The starting design is an antibody Fv, with a heavy chain (HC) and a light chain (LC), set against a largely helical face of small ribosomal subunit protein bS20 from Acidobacteriota.

Target sequence: MANHKSAAKKAKQDIARRARNRAGKSRLRTELKKIRKLIQEGSSEAVTKLPAMYSLIDRSAKKGFIHQNAADRLKARLASHMPAAQ

Starting design: VH: EVQLVQSGAEVKEPGSSVKVSCKASGGSFSEDAFSWVRQAPGQGLEWMGVIDRLIGDENYAQKFQGRVTITADESTTTVYMELSSLRSDDTALYYCARRAEKRIRPFGIAFWLDPWGQGTLVTVSS VL: AIRMTQSPSSLSASVGDRVTITCRASQSVYNHLNWYQQKPGKAPKVLIYGASNLQSGVPSRFSGSGSGTDFTLTISRLQPEDFATYYCQQSFLITSSFGGGTKVEIK

Predicted structure:
Amino acid sequence: MANHKSAAKKAKQDIARRARNRAGKSRLRTELKKIRKLIQEGSSEAVTKLPAMYSLIDRSAKKGFIHQNAADRLKARLASHMPAAQ
Amino acid sequence: EVQLVQSGAEVKEPGSSVKVSCKASGGSFSEDAFSWVRQAPGQGLEWMGVIDRLIGDENYAQKFQGRVTITADESTTTVYMELSSLRSDDTALYYCARRAEKRIRPFGIAFWLDPWGQGTLVTVSS
Amino acid sequence: AIRMTQSPSSLSASVGDRVTITCRASQSVYNHLNWYQQKPGKAPKVLIYGASNLQSGVPSRFSGSGSGTDFTLTISRLQPEDFATYYCQQSFLITSSFGGGTKVEIK
């Protein structure tokens, strides 16, 4: 039953993939919360961290943790809150 | 067009909790954000919090931090707001609303609340 | 939190009047300011988003202006259906806050 072995291998791979995706999304949400808190506090550190935040968002889309459309929306939202980025 | 239908009125005892539901239809529930806003009798609007489905986070007004929990159920496209440790001054009409967004000039994204649910009256008797 | 101060708290006006309502933020919200109308027994309805953008279906007698901390809602020729309470709302970040409201009453 070659299909049983292939199905079991795929199920195991799917479990690992979902775990990586959940962890990647969780990290992204954590870092977004941090930079938003800095923005809310008026901290100049928010501006300093913006390039690194964009990089994290772009890597998250490249790795498939989020769709590219979600990445584009997240960056646009951050840009609209960053007056120094104008 | 998104429509938001809320659960019925509730009468609660002080110290208890209330959980209000908001069923969304006609939209992309998994990509939307939903806010809760309350209005005490004869008073203004008070923003309570938001759940953003796109990125899976919740954020609350400082006044309600620790007492309010906003959750969502993808299978029923329903958003919930639970307010604990109720007191008489929590008597209010509770609205859910979807956070709309649009790119605007010269740049950036505007956020506003549209549409709104019909409101749920929560009365906390003393 | 960003405090929104709306004035006046109420006003009386006649049909045809020009009505001006102001909203001030405790810190810059750039153009992230919305205006809502609420009639008794009804949910609020958005009029203006992003300081000056008129929502679809809203009459052109409504206009919004301002940026930063100072914002204005103007009704150029008040109509009978415009007697309502008006709220500003800042939406700069993921959290938000409303102004105290302005009740527009018939004189």

Numbering runs sequentially along each chain, and residues without an HC or LC label belong to the target. All structures and binding outcomes are computed from predicted complexes, not measured.

The HC meets a basic surface. In CDR-H2, HC Asp52 forms a salt bridge with Arg77 and HC Asp57 with Arg36, while HC Leu54 and HC Ile55 cover Ala70, Arg73 and Leu74. In CDR-H3, HC Glu101 pairs with Arg73 and Arg77, and HC Ile109 and HC Phe111 lie against Arg77. CDR-L3 places LC Phe92, LC Leu93 and LC Ile94 along Arg36, Ile39, Gln40 and His81. Each step mutates the best design so far, the incumbent.

## Step 1: HC E101Y and LC L93S

The variant with HC E101Y and LC L93S is predicted to bind more weakly than the incumbent. It cannot be placed reliably, so its contacts are unknown. Tyrosine removes the charge that pairs with Arg73 and Arg77, and serine removes the hydrocarbon covering Ile39, Gln40 and His81. Either loss could be responsible.

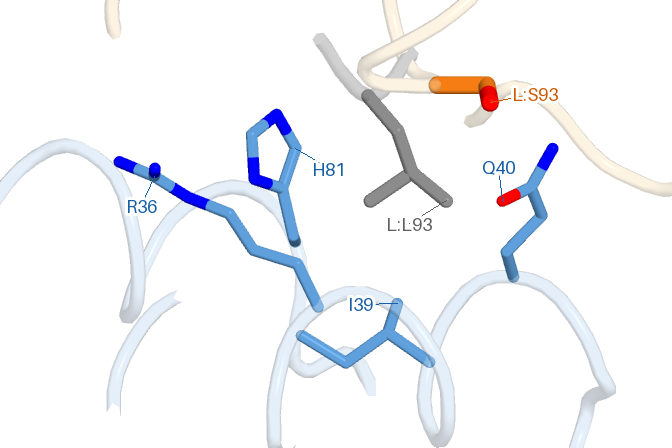
LC L93S laid onto the earlier pose near Arg36, Ile39, Gln40 and His81, with the old side chain gray, the new one orange and target residues blue. Dashes in these pictures mark polar contacts in a single prediction; the discussion ignores those that don't recur across predictions.

## Step 2: HC G56Y and LC I94F

Built with HC G56Y and LC I94F, the variant is predicted to be neither stronger nor weaker. HC Tyr56 reaches Lys25, while LC Phe94 keeps the Arg36 contact and adds Leu78. HC Glu58 gains a salt bridge to Arg29, but HC Ile55 loses its backbone hydrogen bond there. The larger side chains seem to fit without net benefit.

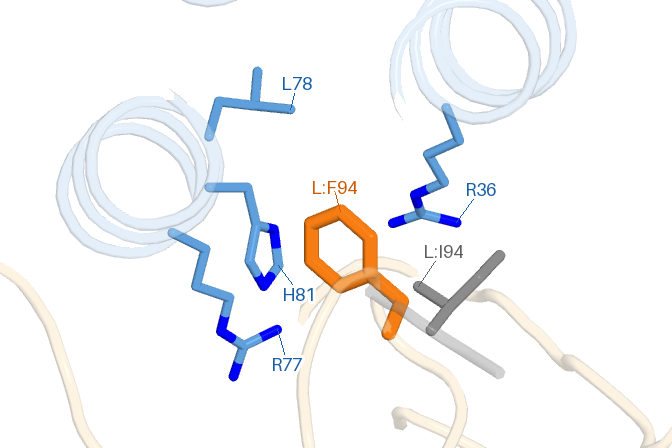
LC I94F with Arg36, Arg77, Leu78 and His81.

## Step 3: HC L54Y and LC Q27N

Under HC L54Y and LC Q27N, interaction with the target is expected to be disfavoured. No dependable binding mode emerges. Since LC Gln27 only grazes Gln40, the likelier cause is a bulky tyrosine where HC Leu54 fits against Ala70 and Arg73.

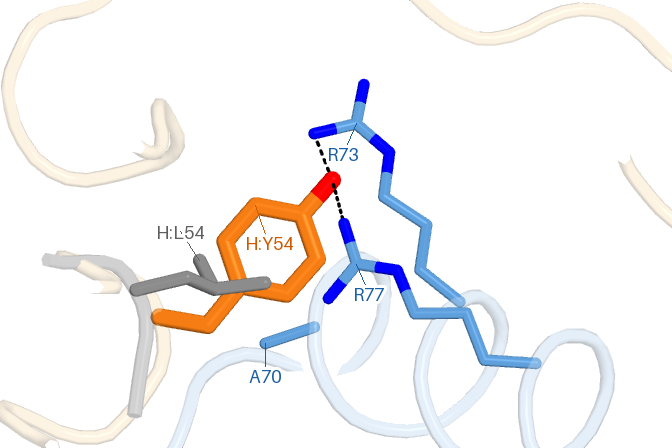
HC L54Y with Ala70, Arg73 and Arg77.

## Step 4: HC I55W and LC F92T

After HC I55W and LC F92T, predicted binding is essentially unchanged. HC Trp55 spreads across Leu32, Arg36, Leu74, Arg77 and Leu78, whereas LC Thr92 gives up the phenylalanine's contacts with Ile39 and His81. The binder shifts, moving HC Asp52 from Arg77 to Arg36 and separating HC Glu101 from Arg73. Gains and losses may cancel.

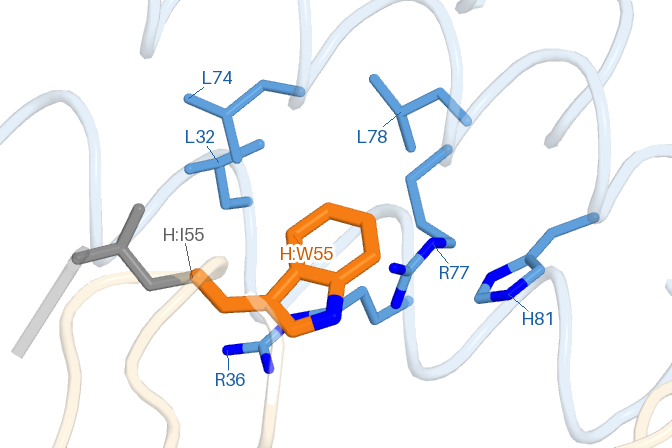
HC I55W with Leu32, Arg36, Leu74, Arg77, Leu78 and His81.

## Step 5: HC D52Y and LC I94L

The predicted verdict on HC D52Y with LC I94L is strongly detrimental. The complex has no well-defined arrangement. Leucine is a modest change against Arg36, where phenylalanine is tolerated, so suspicion falls on replacing HC Asp52, the partner of Arg77, with a large neutral ring.

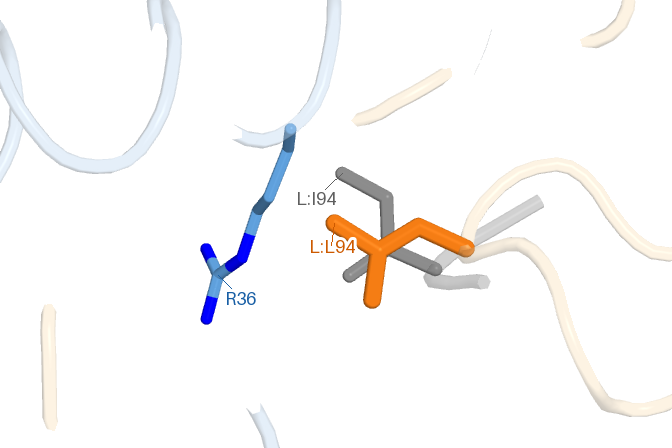
LC I94L laid onto the earlier pose beside Arg36.

## Step 6: HC F111S and LC H32Y

With HC F111S and LC H32Y, computed binding is on par with the incumbent's. HC Ser111 loses the ring's contact with Arg77. LC Tyr32 leans on His81, which the histidine only brushes, and hydrogen-bonds to the Ser80 backbone. HC Gly56 also gains a backbone bond to Arg29. Either the phenylalanine matters little or these gains compensate.

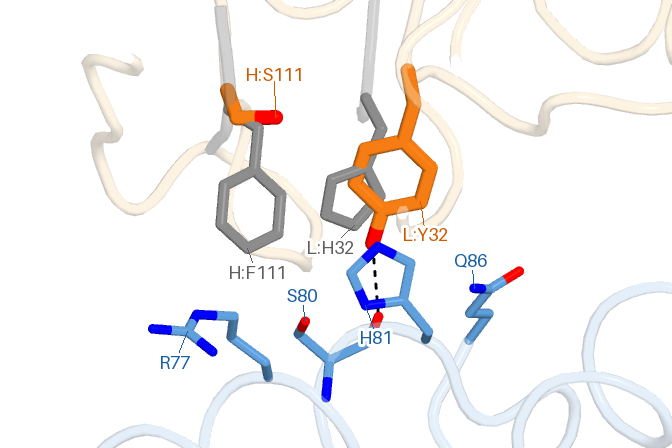
LC H32Y and HC F111S with Arg77, Ser80, His81 and Gln86.

## Step 7: HC G108Y and LC T95I

Built with HC G108Y and LC T95I, the variant is predicted to be much the stronger binder, and becomes the incumbent. Where threonine only skims Gln40, LC Ile95 rests against it and adds a backbone hydrogen bond. HC Tyr108, like the glycine, hardly reaches Ser80.

The binder also repositions. HC Asp52 exchanges Arg77 for Arg36, HC Leu54 leaves Arg73 and takes over the Arg29 backbone bond, and HC Ile55 meets Leu32. The isoleucine offers the more visible explanation, but replacing a flexible glycine could also reshape CDR-H3.

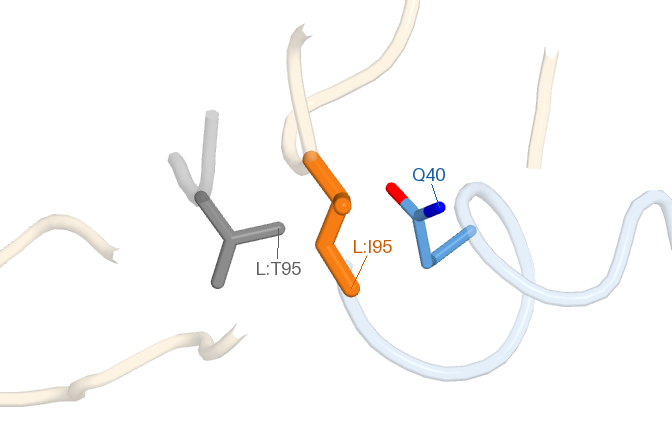
LC T95I beside Gln40.

## Step 8: LC S91G and LC I95L

Under LC S91G and LC I95L, interaction is expected to be strongly disfavoured. LC Leu95 still contacts Gln40 but lacks the backbone bond, and HC Asp52 returns to Arg77. LC residue 91 remains marginal to His81. These small changes hardly explain the drop, although adding glycine and removing a β-branched residue may both loosen CDR-L3.

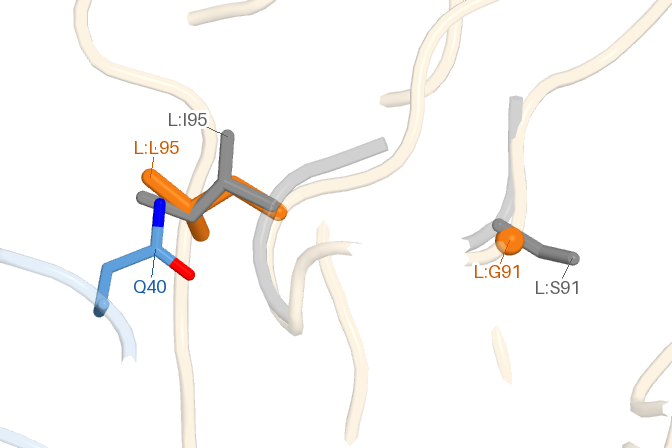
LC I95L and LC S91G with Gln40.

## Step 9: HC L54P and LC L93S

After HC L54P and LC L93S, predicted binding is greatly reduced. The modelled placement is uncertain. HC Leu54 covers Leu74 and bonds to Arg29 through its backbone, and proline could distort that turn. LC Leu93 is only peripheral in this incumbent, but its replacement also features in step 1 and may contribute.

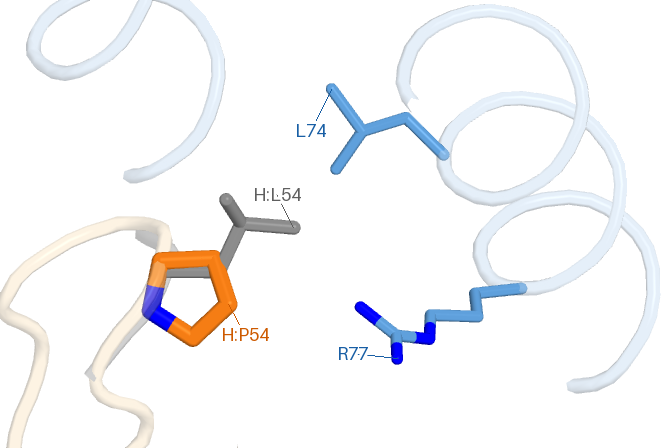
HC L54P laid onto the earlier pose near Leu74 and Arg77.

## Step 10: HC Y108R and HC I109V

The predicted verdict on HC Y108R with HC I109V is inconsequential. HC Arg108 hydrogen-bonds to the Gln86 backbone. The shorter HC Val109 retains Ala76 and the backbone bond to Ser80 but loses Arg77, which HC Glu31, HC Asp52 and HC Leu54 now engage. Tyrosine appears not to be essential at HC position 108.

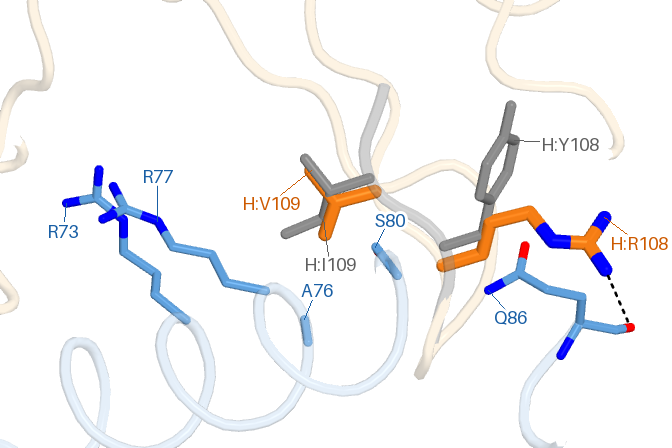
HC I109V and HC Y108R with Arg73, Ala76, Arg77, Ser80 and Gln86.

## Step 11: HC R53L and HC A110L

The variant with HC R53L and HC A110L is predicted to bind more strongly, and replaces the incumbent. Direct contacts do not explain this, as HC residue 53 only grazes Arg29 and HC residue 110 makes no persistent contact, before or after. Elsewhere, HC Glu31 gains backbone bonds to Arg73 and Arg77 and HC Asp52 regains Arg77, while HC Leu54 releases Arg29 and LC His32 releases Ser80. Removing a positive charge near a basic surface may help, as may altered loop support.

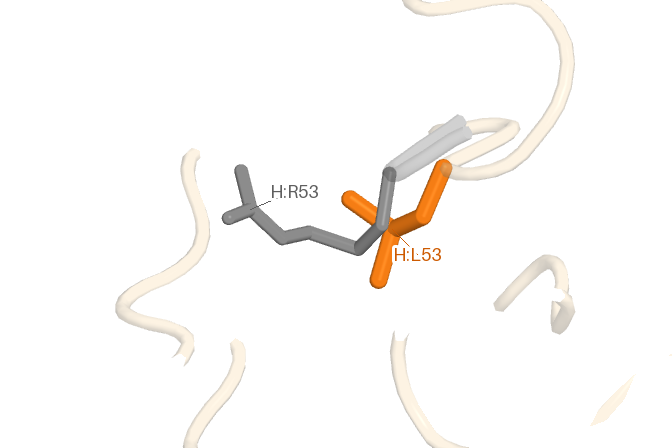
HC R53L, with no target residue close enough to be drawn.

## Step 12: LC Y30H and LC I95D

Built with LC Y30H and LC I95D, the variant is predicted to be much the weaker binder. LC His30 only skims Ser80 through Pro83, whereas the tyrosine lies against Pro83 and Gln86. LC Asp95 largely withdraws from Gln40, and HC Asp52 loses Arg36. An acid probably gains little here, because it faces a neutral amide and sacrifices hydrophobic contact.

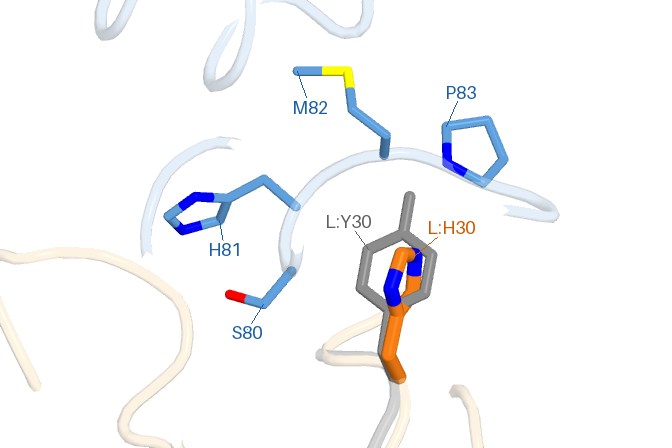
LC Y30H with Ser80, His81, Met82 and Pro83, the old binder laid onto the new pose.

## Step 13: HC I55T and LC S91G

Under HC I55T and LC S91G, interaction is expected to be strongly disfavoured. No credible complex is obtained. Threonine is smaller and more polar than HC Ile55, and probably suits its patch of Leu32, Arg36 and Leu74 poorly. However, LC S91G also accompanies the large drop in step 8, so either mutation could be the cause.

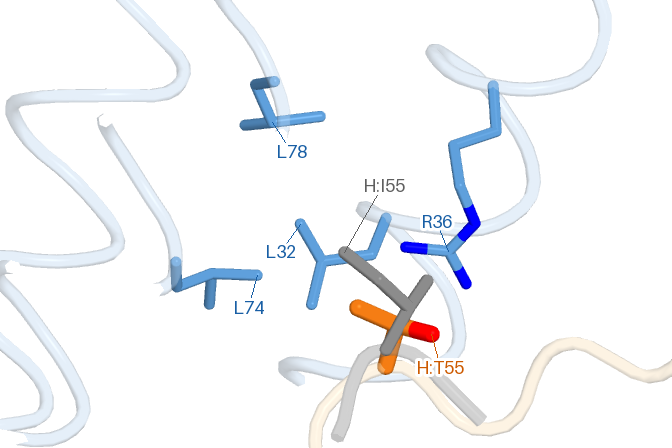
HC I55T with Leu32, Arg36, Leu74 and Leu78.

## Step 14: HC F111E and LC Y30Q

After HC F111E and LC Y30Q, predicted binding is improved, and both mutations are carried forward. The phenylalanine lies against Arg77, Ser80 and His81. HC Glu111 stays against Arg77 but adds a salt bridge to it and a hydrogen bond to His81, plausibly combining contact with charge complementarity in a way serine cannot.

LC Gln30 trades the tyrosine's contacts for a hydrogen bond to the Met82 backbone. HC Leu54 and HC Ile55 make backbone bonds to Arg29, while HC Glu31 and HC Asp52 release Arg77. The two mutations' contributions cannot be separated.

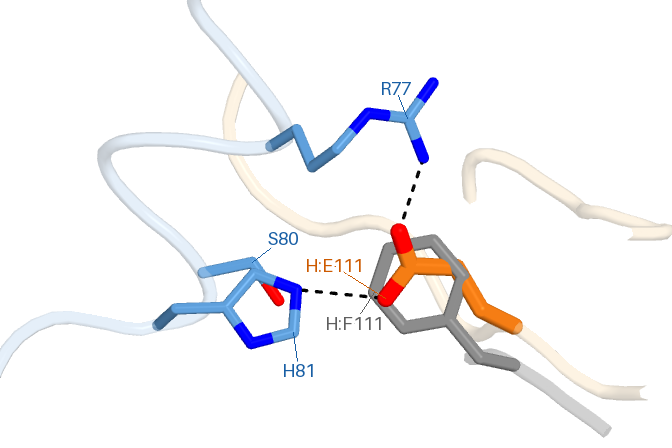
HC F111E with Arg77, Ser80 and His81.

## Step 15: HC D52Q and HC F107V

The predicted verdict on HC D52Q with HC F107V is detrimental. HC Gln52 reduces the Arg36 salt bridge to a hydrogen bond. HC Val107 keeps Ala79 but falls short of Tyr54 and Lys75, and HC Arg103 leaves Ala76. Lost charge and lost reach may both count.

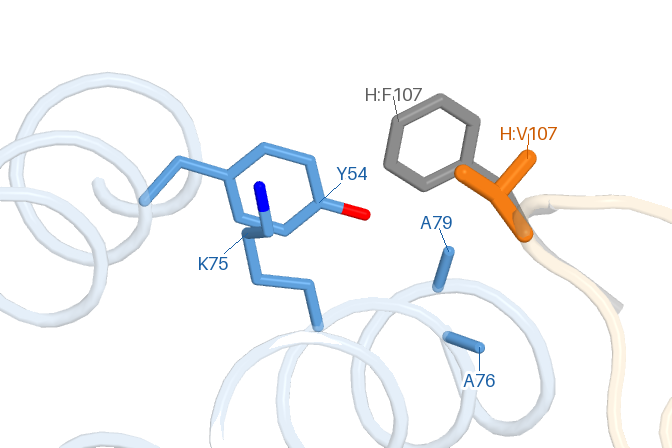
HC F107V with Tyr54, Lys75, Ala76 and Ala79.

## Step 16: HC R99Q and HC R103L

With HC R99Q and HC R103L, computed binding is far weaker than the incumbent's. HC Gln99 removes a like charge near Arg77 but also the contact with it, and HC Leu103 scarcely reaches Ala76. CDR-H2 loses contact with Lys33 and the Arg29 bonds of HC Leu54 and HC Ile55, although HC Glu31 and HC Asp52 regain Arg77. One or both binder arginines may help shape CDR-H3, outweighing any repulsion.

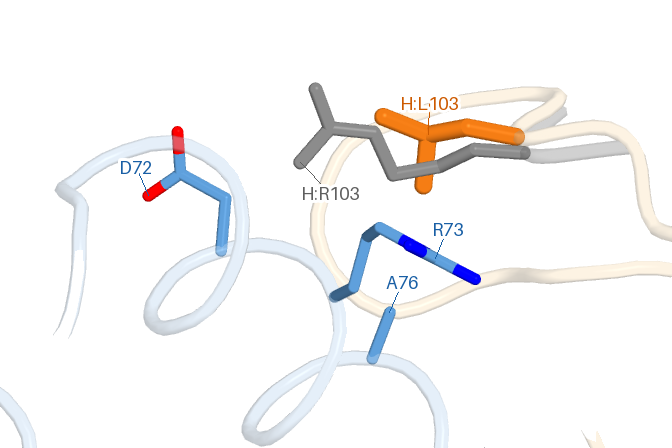
HC R103L with Asp72, Arg73 and Ala76.

## Step 17: HC F107L and LC I94V

Built with HC F107L and LC I94V, the variant is predicted to be neither stronger nor weaker. HC Leu107 holds Lys75 but not Tyr54 or Ala79. LC Val94 retains the backbone bond to Gln40 but leaves Arg36, as does HC Asp52. These losses seem individually dispensable, which cautions against attributing step 15 to the salt bridge alone.

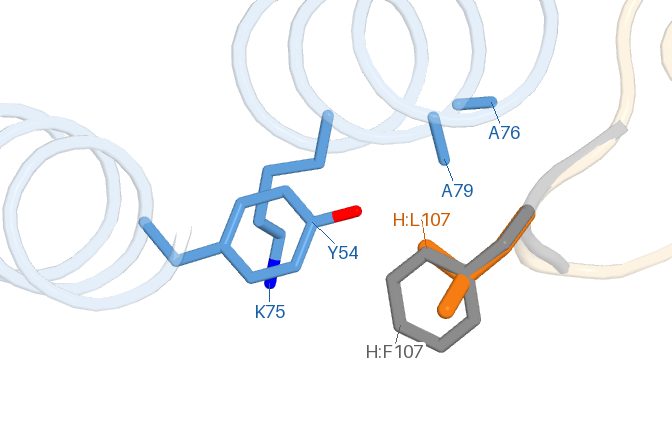
HC F107L with Tyr54, Lys75, Ala76 and Ala79.

## The resulting design

The best design is that of step 14, carrying HC R53L, G108Y, A110L and F111E with LC Y30Q and T95I. Its interface is modelled confidently, and it is predicted to bind far better than the start.

Final design: VH: EVQLVQSGAEVKEPGSSVKVSCKASGGSFSEDAFSWVRQAPGQGLEWMGVIDLLIGDENYAQKFQGRVTITADESTTTVYMELSSLRSDDTALYYCARRAEKRIRPFYILEWLDPWGQGTLVTVSS VL: AIRMTQSPSSLSASVGDRVTITCRASQSVQNHLNWYQQKPGKAPKVLIYGASNLQSGVPSRFSGSGSGTDFTLTISRLQPEDFATYYCQQSFLIISSFGGGTKVEIK

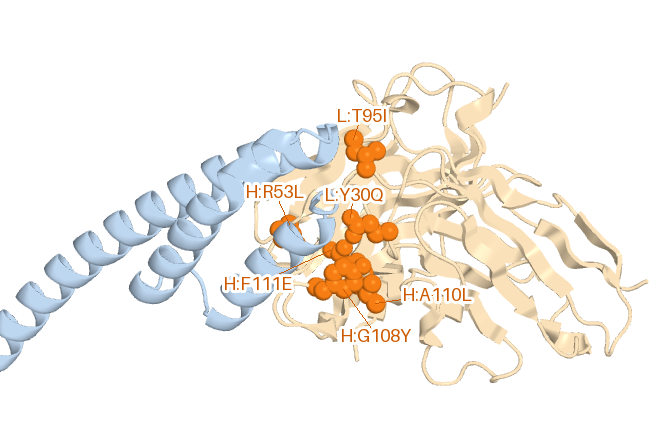
The final complex, with the target pale blue, the binder pale orange and side chains that differ from the start as orange spheres.

Because mutations come in pairs, preferences at single positions remain inferences. The predictions favour acids facing the target's arginines: HC Asp52 and HC Asp57 at Arg36, HC Glu31 and HC Glu101 at Arg73, and HC Glu101 and HC Glu111 at Arg77. They favour hydrophobic side chains alongside, with HC Leu54 and HC Ile55 over Leu74 and Leu32, phenylalanine or leucine at HC position 107 by Lys75, and isoleucine or valine at HC position 109 by Ala76. On the LC, they favour Ile95 against Gln40, with hydrogen bonds from LC Gln30, LC His32 and LC Phe92 to the stretch from Ser80 to Met82.

The predictions argue against tyrosine in place of HC Asp52 or HC Glu101, tyrosine or proline at HC position 54, and small polar residues at HC position 55 or LC position 93. Glycine at LC position 91, leucine or aspartate at LC position 95, and removing HC Arg99 and HC Arg103 together are likewise disfavoured. This basic target appears to reward well-placed acids and hydrophobic cover, provided the loops that present them keep their shape.